Q: The target is a CoA-binding domain-containing protein, or possibly one domain of it, with this sequence: MYGDEAAVRKILTGLGDTWAIVGLSSNQRRAAYGVAEVLQRYGKRVVPVHPKAETVHGEQGYASLADIPFDVDVVDVFVNSDLAGAVADEAVSKGAKAVWFQLDVIDEAAYDRTRAAGLEMVMDRCPAIEIPRLG

The starting design is a 92-residue minibinder: SRAIRELKRILRELKELARRAKESGERDYEKANELAERASLILPKPMVQANYVMPGPDDEEDEEDESEILYEKLRYLIRYIESRIERMEAAQ

The two are predicted to dock like this:
Amino acid sequence: MYGDEAAVRKILTGLGDTWAIVGLSSNQRRAAYGVAEVLQRYGKRVVPVHPKAETVHGEQGYASLADIPFDVDVVDVFVNSDLAGAVADEAVSKGAKAVWFQLDVIDEAAYDRTRAAGLEMVMDRCPAIEIPRLG
Amino acid sequence: SRAIRELKRILRELKELARRAKESGERDYEKANELAERASLILPKPMVQANYVMPGPDDEEDEEDESEILYEKLRYLIRYIESRIERMEAAQ
């Protein structure tokens, strides 16, 4: 489990509300779809990022982080571990404040370099699980 | 407590179902949704309902291995229930 409770709390409550959700499409059967809805109910602005650039949960989607025409605070990554490190690097280039790797998304080298670049980061966690625990 | 014991029973069944989905490609959505419903009798429904397995969109480009989709949903539900048990036990 990477990232402690303080990092989780800071990302969820202290770094702003704009979350780019990488891997979010209109496929309601994937975890990203439901987790994005939980984030919206928690008061976050979700920005779908997927090659299809679909509108999801009423939010305009984009094909990449670079295509988003405004700043994002958190990049939440649902793509598999082999691809996630490149997304974290893109989040650093985009100027995000934090990177969040979802359940079973693990890349220790990317974790280390993202934190060395000054971003908050957690891995193998889910906002839908962590939000009820903030209590 | 009865709630913790029931959640632990549900958790054991979910883990076995996840193992079969991962190892043999088994796709028992009915059992998975039954277990999620049993958990929803104890835990907040919106969080459990976010983990229900639903029919996929009719989009040929997004076709996925059904067992992989089931496995993902089971892992999320398992992690949620484990987290809730931990918190409930700490409050005893």

Where do the two meet?

A: The binder's fourth helix supplies most of the interface. Its Glu66, Ile69 and Glu72 meet a target loop bearing Arg29 and Arg30, and its Tyr76 rests against the target's Ala31, Leu103 and Cys126. Further along, binder Arg75 and Arg79 pair with target Asp104 and Asp124, while binder Ser83 and Arg87 reach target Arg133. Every structure and effect here comes from a structure prediction model, with no binding measurements behind it.

Q: The first trial combines Y29F, D59N, E66Y and R87K. What happens?

A: The set is predicted to be tolerated, with no real gain. Binder Phe29 lacks the hydroxyl that bonded to target Arg29. Tyr66 replaces a salt bridge to that arginine with packing and a hydrogen bond, and binder Asp62 supplies a new bridge, perhaps compensating. Lys87 loses the hydrogen bond to target Pro132's backbone and only grazes Arg133. Position 59 makes no lasting contact either way. The starting sequence remains the working design.

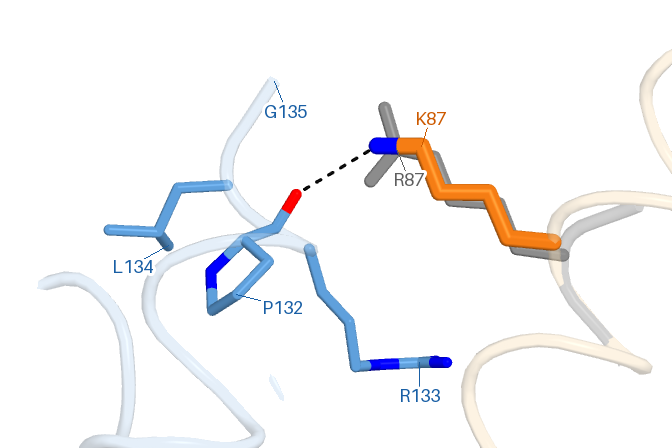
R87K near target Pro132 and Arg133, with the old side chain gray, the new one orange and target residues blue. Here and below, any dashes link polar atoms that lie close in one sampled model; the text counts only contacts that most of the models share.

Q: What about R87M alone?

A: Predicted affinity rises, and the change is kept. Methionine gives up the hydrogen bond to target Pro132 but still lies against Arg133, and binder Ser83 gains a backbone hydrogen bond to that arginine. A likely explanation is that a flexible, nonpolar side chain preserves the packing without placing one positive charge beside another.

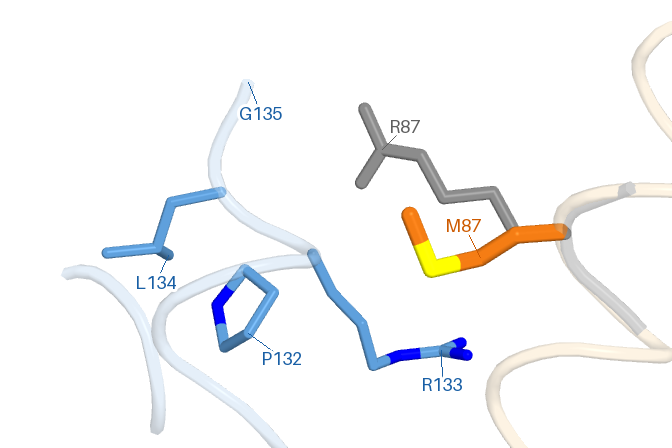
R87M beside target Pro132, Arg133, Leu134 and Gly135.

Q: How do Q49W and R75Y fare?

A: Predicted affinity holds about level, so neither is adopted. Position 49, in the binder's third helix, has no stable target contact before or after. Tyr75 trades the salt bridge with target Asp104 for packing against Leu103 and Asp104, and the binder shifts. That bridge appears replaceable.

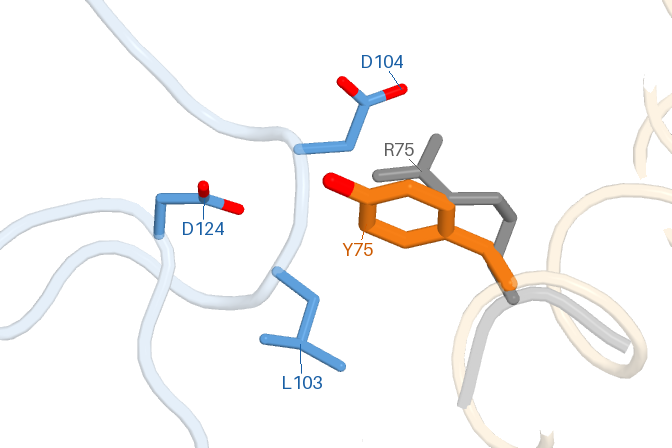
R75Y with target Leu103, Asp104 and Asp124.

Q: And P46E with M54I?

A: This pair is predicted to be advantageous, and both join the working design. Glu46, in the third helix, brushes target Arg41, where proline made no steady contact. In the following binder loop, Ile54 loses methionine's faint touch on target Arg29. An acid near an arginine could help, but such slight contacts explain little.

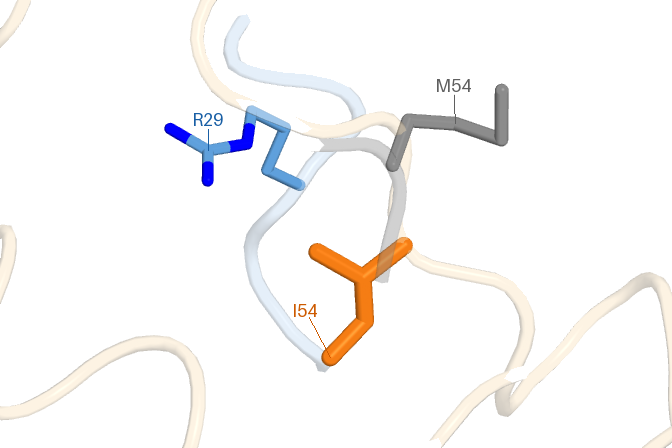
M54I near target Arg29.

Q: What comes of P57V and R84E?

A: Predicted affinity falls sharply, and both are discarded. Loop residue Pro57 only skimmed target Arg29, whereas Val57 reaches Gly23, Phe78 and Val79 and bonds through its backbone to Arg30. Binder residue 84 grazes target Pro132 in either form. The binder moves, gaining contacts through Val53 and Ile54 but losing Tyr29's bond to target Arg29 and the hold of Ile69 and Glu72 on target Arg30. The new contacts seem a poor exchange for the old.

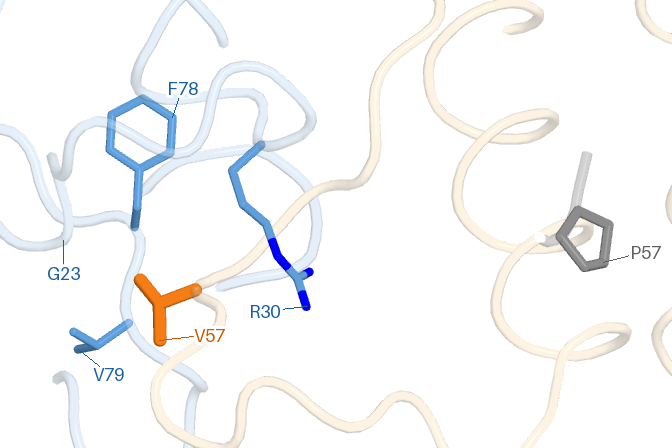
P57V with target Gly23, Arg30, Phe78 and Val79, the old binder overlaid on the new pose.

Q: Does D65N make a difference?

A: Hardly any: it is predicted to be tolerated, and is not carried forward. Asp65, in the fourth helix, was only marginally in touch with target Arg30, and asparagine makes no steady contact. That charge probably contributes little.

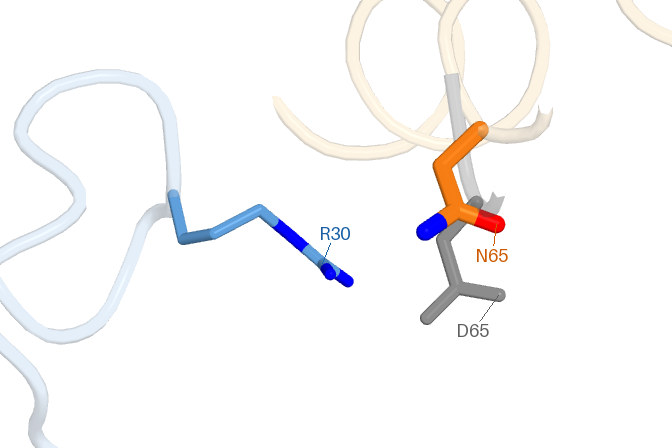
D65N near target Arg30.

Q: What follows from Y29E and M47L?

A: Together they are predicted to be severely damaging, and are dropped. Glu29, in the second helix, loses tyrosine's hydrogen bond to target Arg29 and forms no salt bridge instead. Leu47, in the third, keeps target Val38 but swaps Ala128 for Pro132 as the binder shifts. The same hydrogen bond disappeared in the tolerated first trial, so its loss alone is an unlikely explanation.

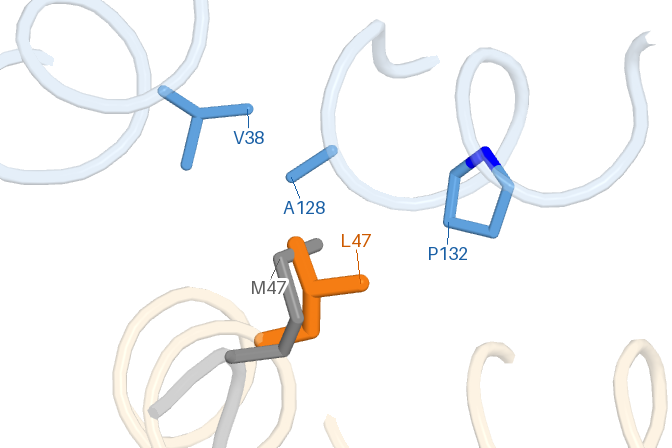
M47L among target Val38, Ala128 and Pro132.

Q: How about N51S, K73L, R75K and Y76W?

A: Predicted affinity falls, leaving the working design as it was. Trp76 retains target Leu103 and Cys126 and reaches Ala128 and Ile129, but loses Ala31 and the hydrogen bond to Gln102. Lys75 still pairs with target Asp104, Leu73 settles against target Ala31, and Ser51 loses light contacts around target Val35. The binder is displaced, possibly by the larger ring, though the four effects cannot be separated.

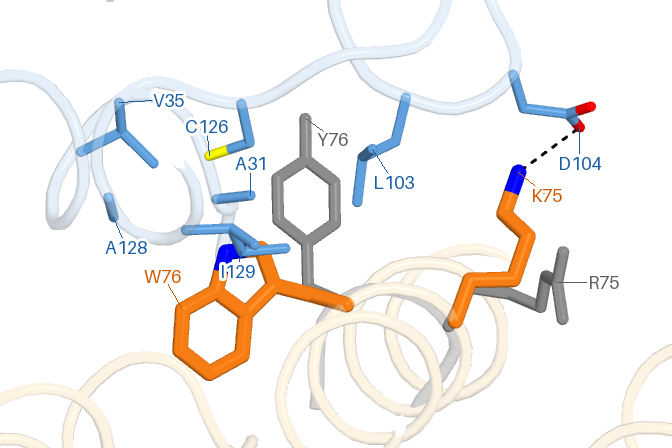
Y76W and R75K with target Ala31, Leu103, Asp104, Cys126 and Ile129.

Q: And if Y76W comes with M87Q?

A: That is predicted to be damaging too, and neither stays. Trp76 makes the same exchange of contacts, while Gln87 lies against target Arg133 as methionine did. Binder Lys73 and Arg75 gain contacts, and Tyr29 loses its hydrogen bond. Tryptophan is common to both trials and so is suspect, but it is never tested alone.

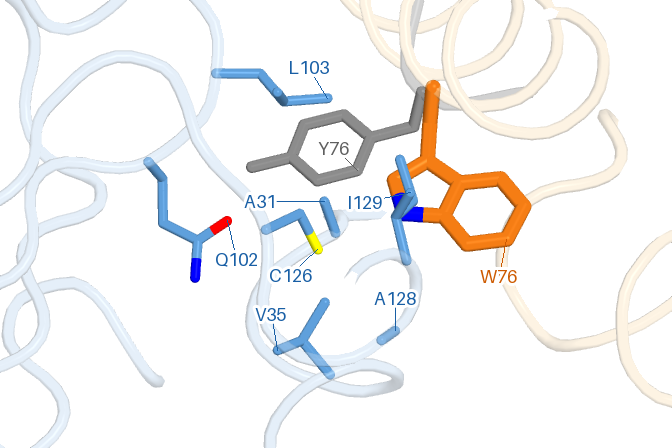
Y76W with target Ala31, Gln102, Leu103, Cys126 and Ile129.

Q: What do Y76F and E86Q do?

A: They leave predicted affinity about unchanged and are not retained. Phe76 loses target Ala31, Leu103 and the Gln102 hydrogen bond, sitting against Cys126, Ala128 and Ile129, while binder Arg75 now covers Leu103. Gln86 gives up a salt bridge to target Arg133, and binder Tyr29 again loses its bond. The hydroxyl at 76 looks dispensable, so ring size may matter more.

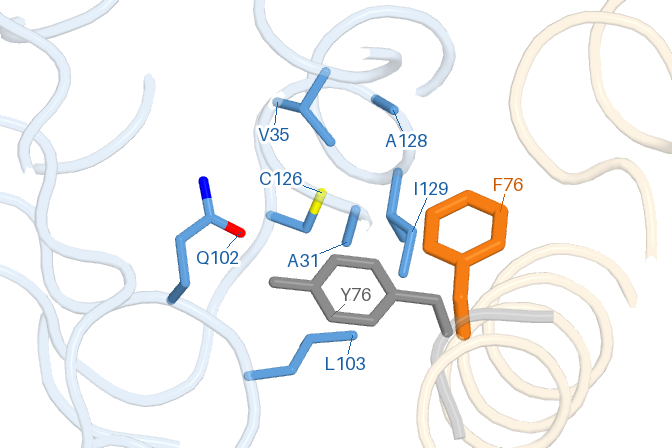
Y76F with target Ala31, Gln102, Leu103, Cys126 and Ile129.

Q: What is the result of M47F with S83W?

A: A steep fall in predicted affinity rules the pair out. Phe47 loses methionine's packing on target Val38 and Ala128. Trp83 spreads over target Ile129, Pro132 and Arg133, but serine's hydrogen bonds to Arg133 vanish, as does binder Glu86's salt bridge. Bulk may disrupt this polar arrangement, although either change could be responsible.

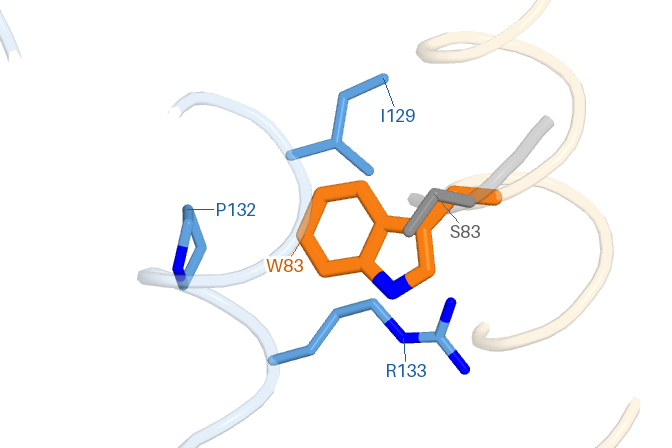
S83W beside target Ile129, Pro132 and Arg133.

Q: How does the design respond to E72Q and M87R?

A: Predicted affinity drops a long way, and both are rejected. Glu72, in the fourth helix, formed a salt bridge with target Arg30, packed against Ala31 and bonded to its backbone; glutamine merely brushes Arg30. Arg87 gains a hydrogen bond to target Arg133's backbone but restores the like-charge pairing and undoes an earlier gain. Both changes plausibly contribute.

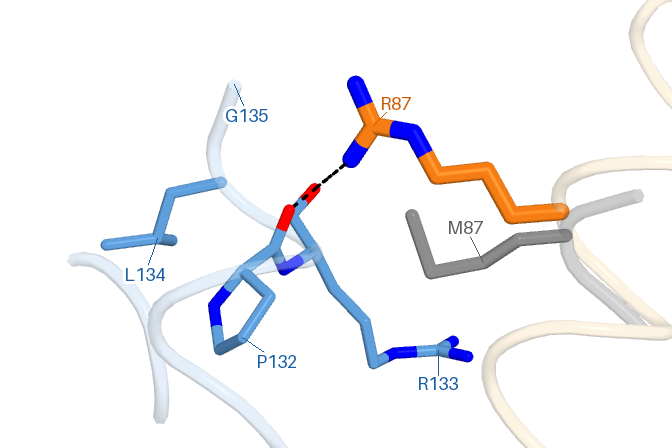
M87R beside target Pro132, Arg133, Leu134 and Gly135.

Q: What about E63G and Y80E?

A: These are predicted to be tolerated, without displacing the working design. Gly63 removes a salt bridge between the binder loop and target Lys52. Glu80 lies against target Ile129 as tyrosine did, presumably using its methylene groups. Neither the bridge nor the ring seems essential.

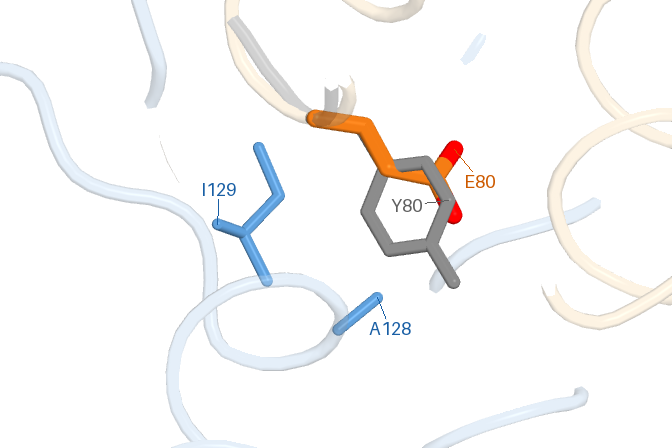
Y80E next to target Ala128 and Ile129.

Q: And S24G with G56P?

A: Predicted affinity rises, and both are carried forward. Position 24, in the first helix, has no steady target contact, and loop position 56 just skims target Arg29 before and after. Binder Lys73 gains packing on target Arg30. Proline might stiffen the loop usefully, but the contacts do not settle the cause.

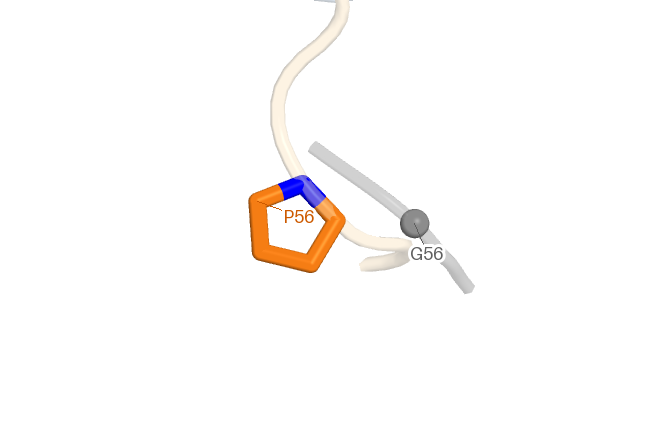
G56P in the binder loop, with no target residue close enough to draw.

Q: What happens with P55Y, P57R, E61W and R79Y?

A: The combination is predicted to be heavily damaging and is set aside. Tyr79 keeps target Leu103 but loses arginine's salt bridge and hydrogen bond to Asp124. In the loop, Tyr55 still packs on target Gln28 and Arg29 but loses a backbone hydrogen bond, Arg57 loosens from Arg29, and Trp61 finds no partner. New contacts from binder Glu64 and Tyr76 apparently cannot compensate. Losing the charge pair or the loop prolines could each matter.

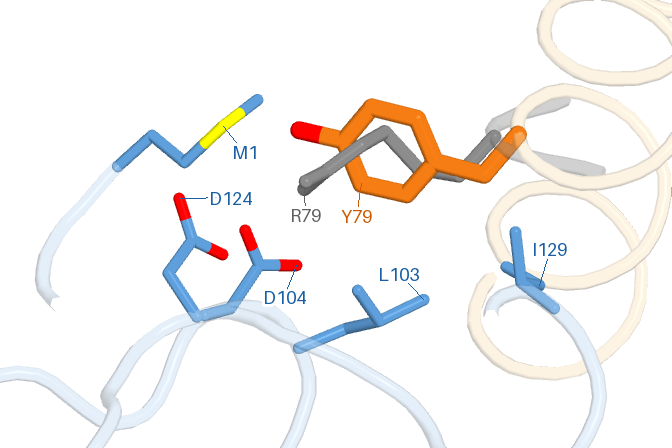
R79Y with target Met1, Leu103, Asp104, Asp124 and Ile129.

Q: How do I54Q, P56W, I69Y and Y80W turn out?

A: Predicted affinity falls substantially, so none is kept. Tyr69 holds target Arg29 but loses isoleucine's contact with Arg30. Binder residues 54 and 56 still only graze target Arg29, and Trp80 stays on target Ile129. Binder Pro55, Glu66 and Lys73 also lose contacts with the two target arginines, suggesting that larger side chains unsettle the fit around that loop.

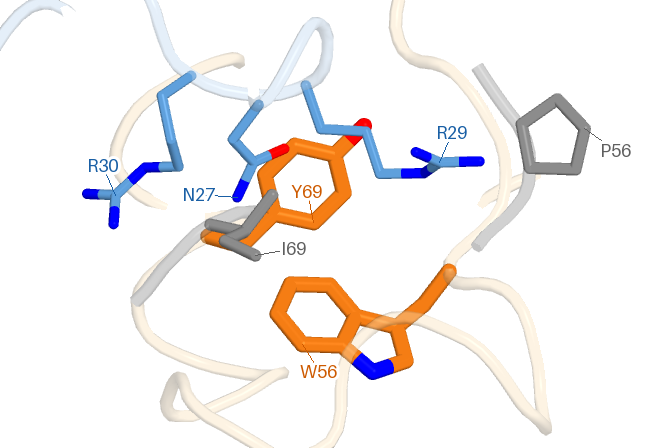
I69Y and P56W near target Asn27, Arg29 and Arg30.

Q: What does S83K do by itself?

A: It is predicted to be damaging, and serine stays. Lysine packs against target Ile129 and Arg133, but forfeits the hydrogen bond and brings a positive charge close to target Arg125 and Arg133. Repulsion is a reasonable inference. Elsewhere, binder Met47, Ala50 and Ile54 gain contacts while Pro55 and Lys73 lose theirs.

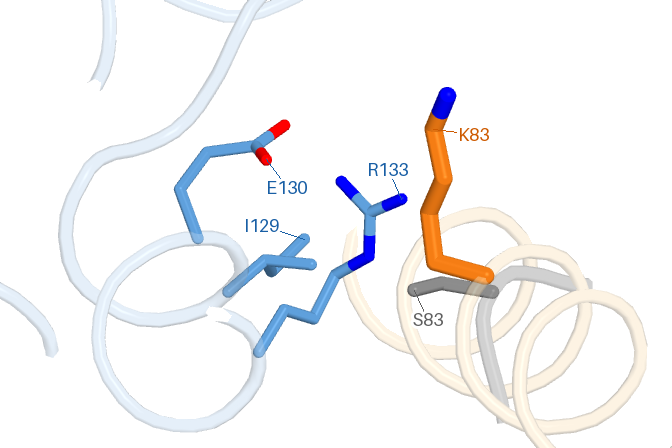
S83K beside target Ile129, Glu130 and Arg133.

Q: And M47E, N51H, Y52R and E66D?

A: The set is predicted to be advantageous and becomes the working design. Glu47 moves from target Val38 to Pro132. His51 gives up asparagine's contacts with target Gly34 and Val35 and lightly touches Ala128 and Ile129, which Arg52 leaves. Asp66 preserves the salt bridge to target Arg29, and binder Ile54 and Pro56 take over from Pro55 against that arginine. Lys73 loses target Arg30. These exchanges offer no clear explanation, and no single change can be credited.

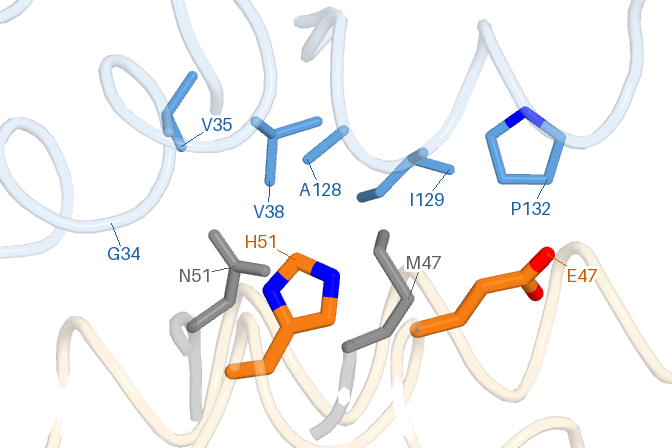
N51H and M47E with target Gly34, Val35, Val38, Ala128, Ile129 and Pro132.

Q: Which design comes out best overall?

A: That last one, with predicted affinity far above the start and a confidently modelled interface. It carries S24G, P46E, M47E, N51H, Y52R, M54I, G56P, E66D and R87M: SRAIRELKRILRELKELARRAKEGGERDYEKANELAERASLILPKEEVQAHRVIPPPDDEEDEEDDSEILYEKLRYLIRYIESRIEMMEAAQ

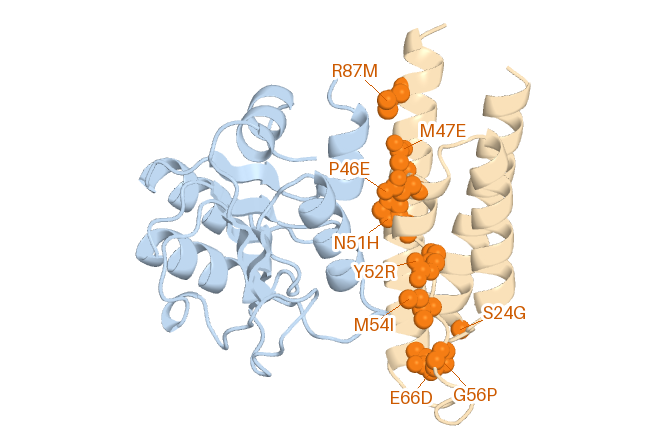
The final complex, target pale blue and binder pale orange, with side chains that differ from the start as orange spheres.

Q: So what does this target want from a binder?

A: The predictions favor a helix whose charges complement the site: acids at binder positions 66 and 72 for target Arg29 and Arg30, and arginine at 79 for target Asp124. They favor tyrosine or phenylalanine at 76 over the hydrophobic patch around target Cys126, and small, polar serine at 83 with nonpolar methionine at 87 beside target Arg133. The best model also holds target Arg29 with binder Ile54, Pro56 and Ile69. Positions 65, 75, 80 and 86 appear more forgiving.

The clearest thing to avoid, resting on single changes, is positive charge at 83 or 87. Tryptophan at 76 or 83, tyrosine at 69 or 79, glutamine at 72 and replacement of Pro57 are also disfavored in the predictions, though only in combination with other changes.